Side-chain substitutions in a minibinder against a Leptospirillum ABC transporter ATP-binding protein

Our target is the ATP-binding protein of a Leptospirillum ABC transporter, or possibly one domain of it: MEGDPDSHPGMSRIVGLLKVLDQNGGEEDLYQLGVDLHLELGEELQLVRAAESLGFVLTPGSAIILTKIGRDLIGADINGRKKLFRERILTLPLFQLVAKWLEGEKEGLPADEVRQRIAEAFPGEDPHMSFLLLVNWGRYSELFGYRADREEIYLDRGD

Our starting design is a 90-residue helical minibinder: PSKIERKMYEVLDDIERWLARRPDIDTEFSPRARELKAELEEKVRRAREYLAAGSAPENIEAAKSFVVQAYLVSSRLQALVGAEERAARQ

The site is mostly helical. The target offers a hydrophobic patch of L30, L41, L45 and V48, along with the aromatic Y31, charged residues such as R49 and E52, and loop residues including T59 and F122. The binder lays helix 4 across this surface, while helix 1 reaches target L41. Every structure here is computed rather than measured, and so is every gain, loss or tie.

Variant 1. We begin with V68F, in helix 4, where the valine rests against target L30 and L45. The substitution likely disfavors complex formation. The variant cannot be placed reliably on the target, so we can only suppose that a phenyl ring is too bulky for the space by those leucines.

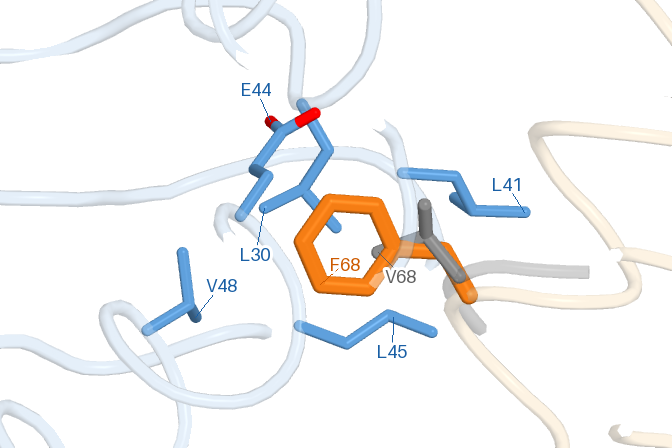
V68F near target L30, L41, E44, L45 and V48, with the old side chain in gray, the new one in orange and target residues in blue. Throughout, dashed lines are the polar contacts of just the one model drawn; the text follows the consensus of the predictions, so the two can differ.

Variant 2. K7S shortens a helix 1 lysine that leans on target L41. Set against the starting design, its predicted binding is indistinguishable, and we keep K7. The serine hardly reaches L41, and the binder shifts: its K64 gains a hydrogen bond to target Y31, while its E61, Q69 and L72 each lose some packing. These changes may roughly cancel.

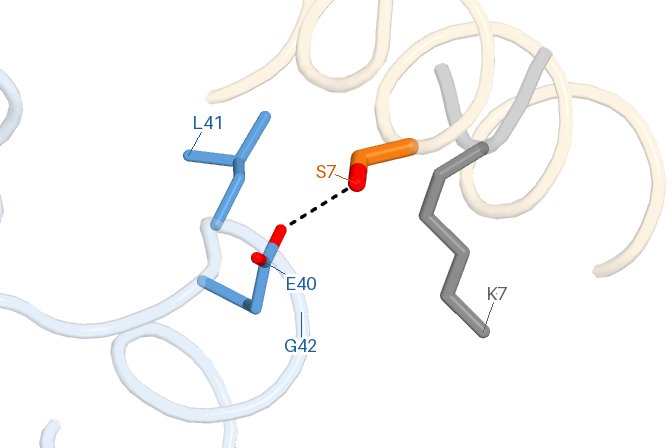
K7S beside target E40, L41 and G42.

Variant 3. Near the end of helix 4, R86T replaces an arginine lying against target F122. By the model's reckoning, this variant is a weaker binder than the starting design. No dependable structure emerges, but a short, branched threonine probably cannot reach the ring as arginine does.

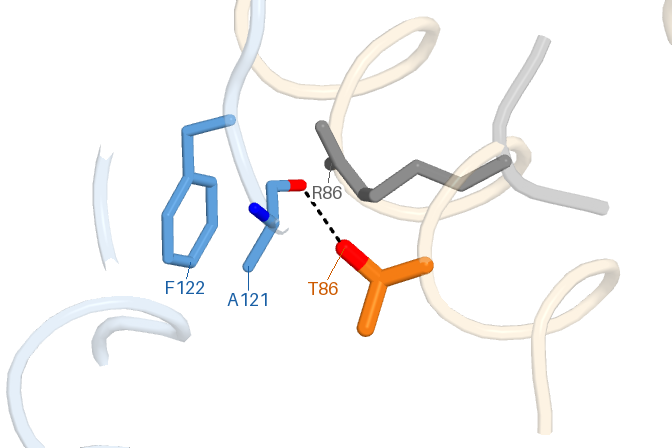
R86T with target A121 and F122.

Variant 4. Now take V67Y, at a helix 4 valine that only grazes target L41. With it in place, the binder is predicted to underperform the starting design. Its position on the target is uncertain, and so faint an original contact explains little; perhaps tyrosine has no room here.

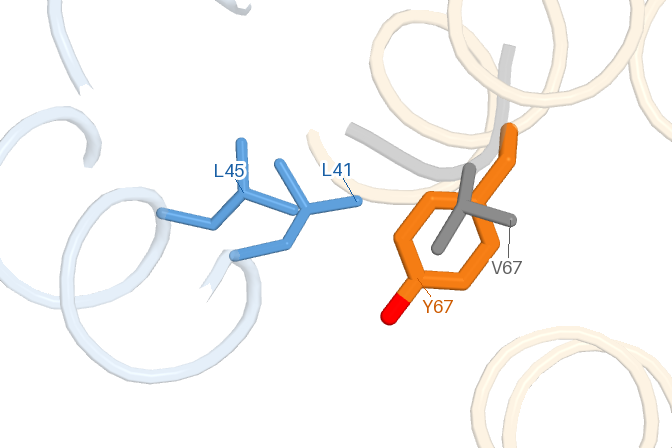
V67Y near target L41 and L45.

Variant 5. Y71M changes a helix 4 tyrosine that lies against target L45 and R49 and hydrogen-bonds to the latter. Built into the starting design, the substitution loosens predicted binding. We have no trustworthy view of the new contacts, though methionine lacks both the flat ring and the hydroxyl, and either might matter.

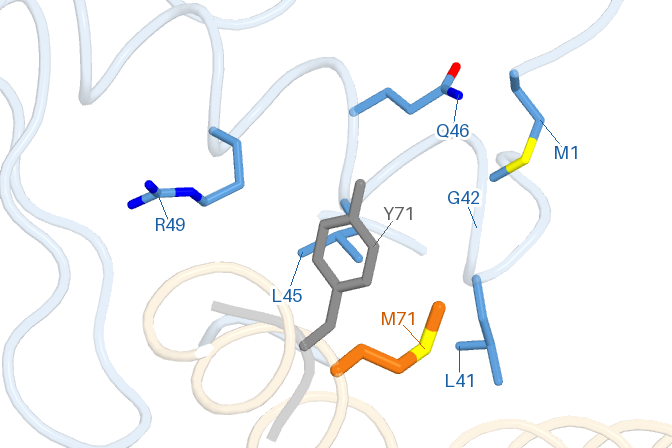
Y71M among target M1, L41, G42, L45, Q46 and R49.

Variant 6. Next door, L72H replaces a leucine nestled among target L30, V48, R49 and T59. It likely disfavors complex formation. The bound arrangement is unresolved, but a polar imidazole would plausibly be a poor fit for these largely hydrophobic surroundings.

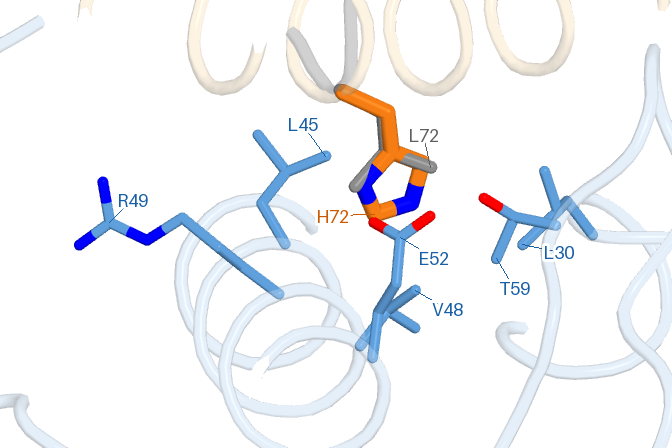
L72H, overlaid on the earlier design's pose, with target L30, L45, V48, R49, E52 and T59.

Variant 7. S65R lengthens a helix 4 serine that just brushes target Y31 and S62. Compared with the starting design, its computed binding is far superior, and we carry it forward. The arginine lies against target D29, Y31 and S62 and forms a salt bridge with D29, so reach and complementary charge probably account for the gain. Elsewhere, binder R89 gains a hydrogen bond to the backbone of target A121, while binder I4, Q69 and R76 lose contact with target L41, S62 and the T59 backbone, respectively.

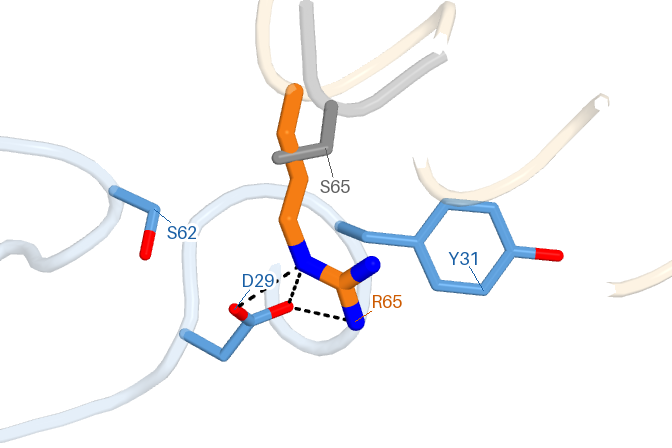
S65R with target D29, Y31 and S62.

Variant 8. Y71Q returns to the tyrosine on target L45 and R49, which now hydrogen-bonds to both Q46 and R49. The model rates this variant a far weaker binder than the best design so far, and gives it no reliable placement. Since neither polar glutamine nor hydrophobic methionine stands in for tyrosine, the site seems to want ring packing and hydrogen bonding together.

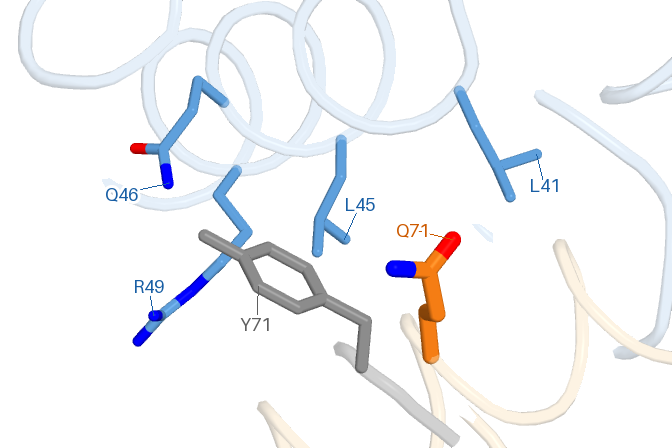
Y71Q beside target L41, L45, Q46 and R49.

Variant 9. E61R reverses the charge of a helix 4 glutamate that rests on target Y31. With this substitution, the binder is expected to outbind the best design so far, so R61 joins R65. The arginine rests on the same tyrosine, and the contacts alone do not explain the gain. Positive charge may simply suit a region that includes target D29.

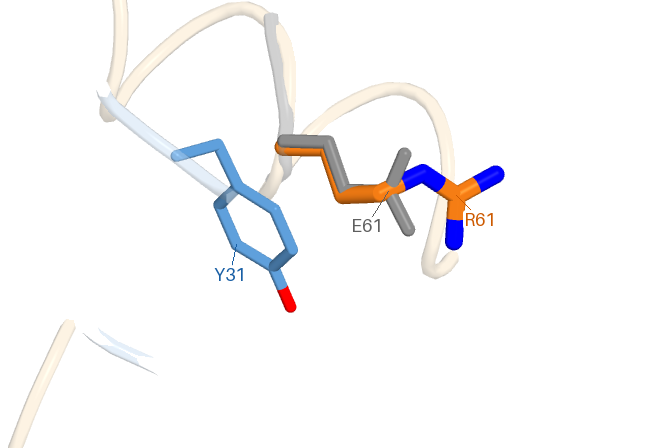
E61R next to target Y31.

Variant 10. Further along helix 4, R76Y replaces an arginine that forms a salt bridge with target E52 and a hydrogen bond with target T59. Introduced into the best design so far, it greatly loosens modelled binding. The tyrosine makes no lasting contact with the target, which suggests that losing those polar links is costly.

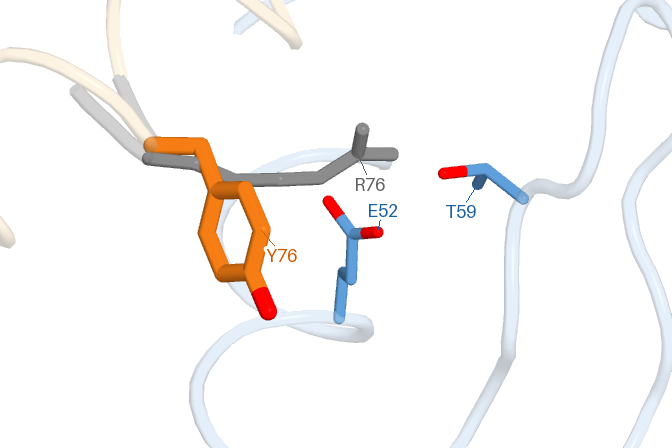
R76Y with target E52 and T59.

Variant 11. In helix 1, K3R exchanges a lysine that forms a salt bridge with target E40. It likely leaves complex formation about unchanged, and K3 stays. The arginine keeps the charge but scarcely meets E40, so this particular bridge probably contributes little.

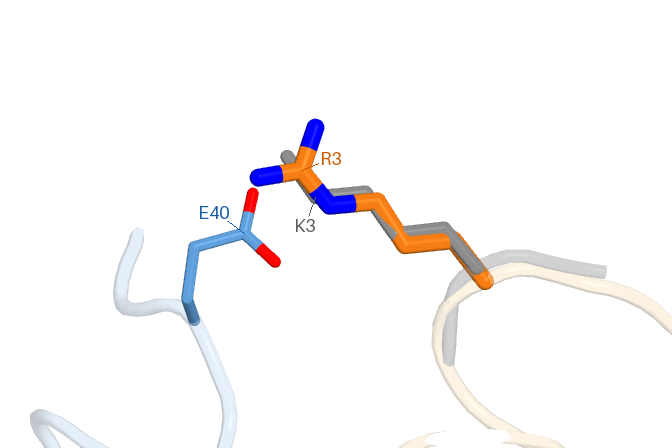
K3R near target E40.

Variant 12. R76Q puts a neutral amide in place of the arginine linked to target E52 and T59. Against the best design so far, its predicted binding is far inferior. Glutamine does hydrogen-bond to E52, but the salt bridge and the bond to T59 are gone. Apparently a neutral hydrogen bond is not enough here.

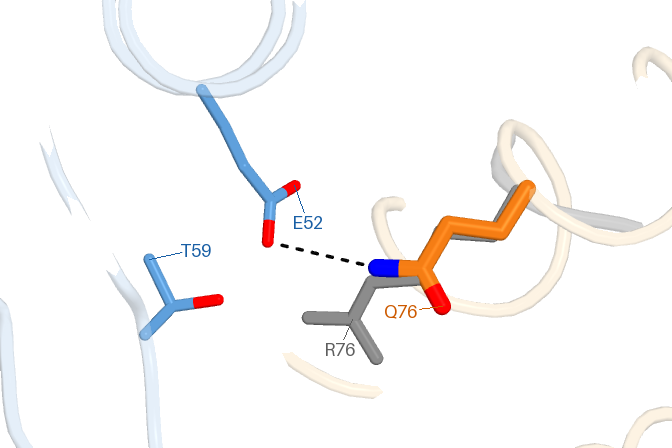
R76Q beside target E52 and T59.

Variant 13. R76L makes that same partner of target E52 and T59 hydrophobic. In the model's estimate, the variant is a much weaker binder than the best design so far. Leucine finds no stable contact on the target. Aromatic, polar and aliphatic replacements all fare badly, pointing to a need for arginine's charge and reach.

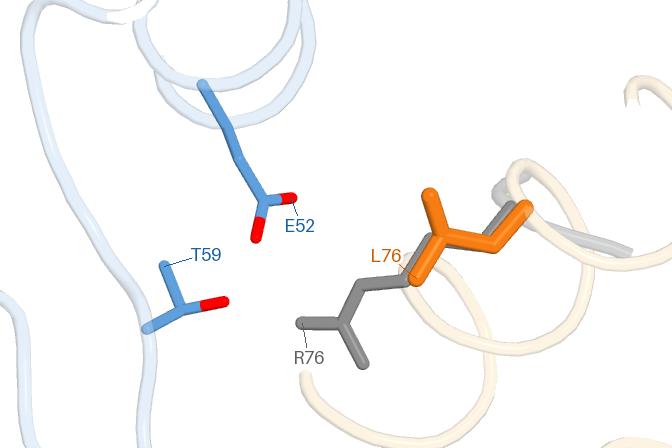
R76L near target E52 and T59.

Variant 14. K7I revisits the helix 1 lysine, which in the current design touches target L41 and also forms a salt bridge with target D6. With isoleucine there, the binder is predicted to fall far short of the best design so far. Contact with L41 survives, but the bridge goes, and binder R65 loses its packing against target D29. Both losses may contribute; the tolerated K7S comes from a design with no D6 bridge to lose.

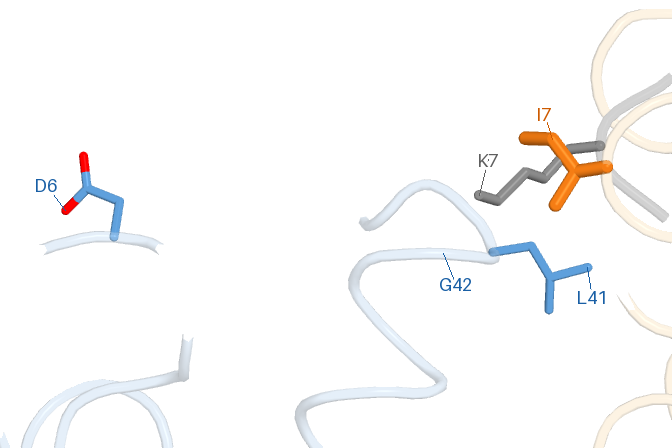
K7I with target D6, L41 and G42.

Variant 15. S75Y enlarges a helix 4 serine that sits against target R49. Added to the best design so far, it roughly preserves predicted binding, and we keep S75. The tyrosine maintains the contact and adds a hydrogen bond to R49. That brings no evident benefit, perhaps because water competes for such bonds.

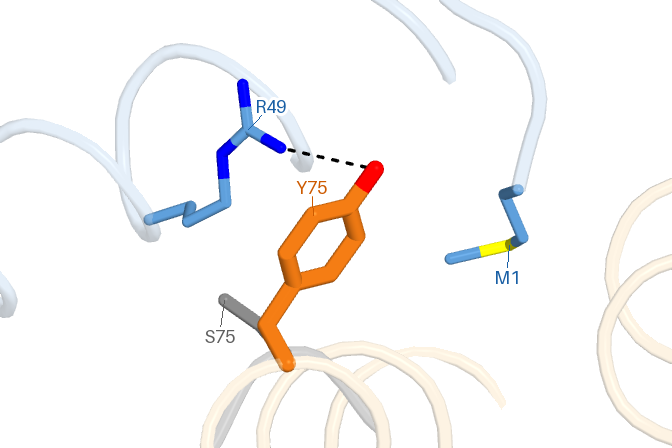
S75Y beside target M1 and R49.

Variant 16. Q69I replaces a helix 4 glutamine that lies against G61 in a target loop. The substitution likely disfavors complex formation. Isoleucine touches both target G61 and S62, so lost contact is not the explanation. A branched, nonpolar side chain may be less suited to this polar loop, or to the binder's own helix.

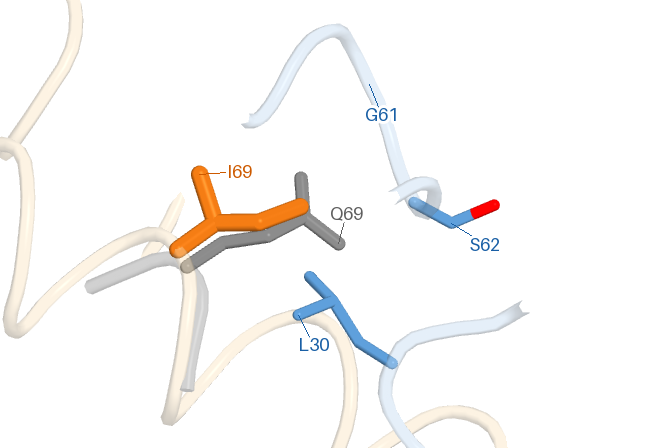
Q69I near target L30, G61 and S62.

Variant 17. K7L puts leucine where the lysine meets target D6 and L41. Set beside the best design so far, its computed binding is inferior. Leucine still touches L41, and binder I4 regains contact with that residue, but the D6 salt bridge is lost. As with isoleucine, hydrophobic packing seems not to compensate, although the penalty is smaller.

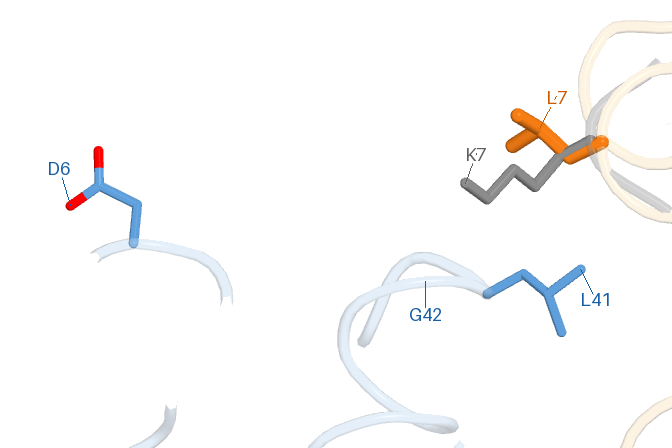
K7L with target D6, L41 and G42.

Variant 18. K64Y changes a helix 4 lysine that rests on target Y31 and L41 and forms a salt bridge with target E44. By the model's reckoning, this variant is a stronger binder than the best design so far, and we keep it. The tyrosine lies against Y31, L41 and E44 and hydrogen-bonds to E44. Binder V67 now meets target L41, while binder K7 leaves it. The ring's broader packing plausibly outweighs the lost charge pair.

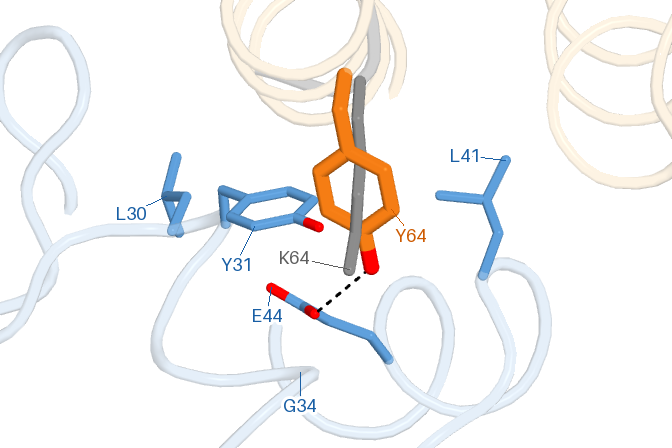
K64Y among target L30, Y31, G34, L41 and E44.

The best design overall carries E61R, K64Y and S65R, and is predicted to bind far better than the start, in a confidently modelled complex: PSKIERKMYEVLDDIERWLARRPDIDTEFSPRARELKAELEEKVRRAREYLAAGSAPENIRAAYRFVVQAYLVSSRLQALVGAEERAARQ

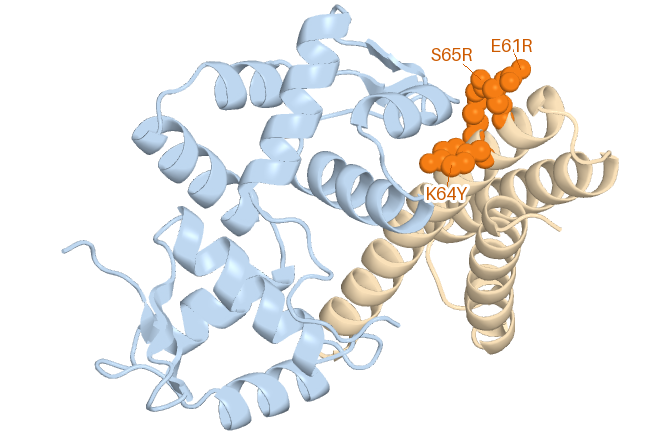
The whole final complex, with the target in pale blue, the binder in pale orange and the side chains from E61R, K64Y and S65R as orange spheres.

So what does this target want from a binder? The predictions favor an interface carried by helix 4, with compact hydrophobic side chains, binder V68 and L72, on the target's hydrophobic patch. They favor tyrosines at binder positions 64 and 71, where a ring can pack while its side chain also hydrogen-bonds. Around these they favor arginines: at 65 for target D29, at 76 for target E52 and T59, and at 61 and 86 against target Y31 and F122.

Binder positions 3 and 75 each tolerate the substitution tried, without gaining from it. The predictions argue against large aromatics at 67 and 68, histidine at 72, isoleucine at 69 and aliphatic replacements for binder K7. Above all, they argue against giving up the binder's Y71 or R76.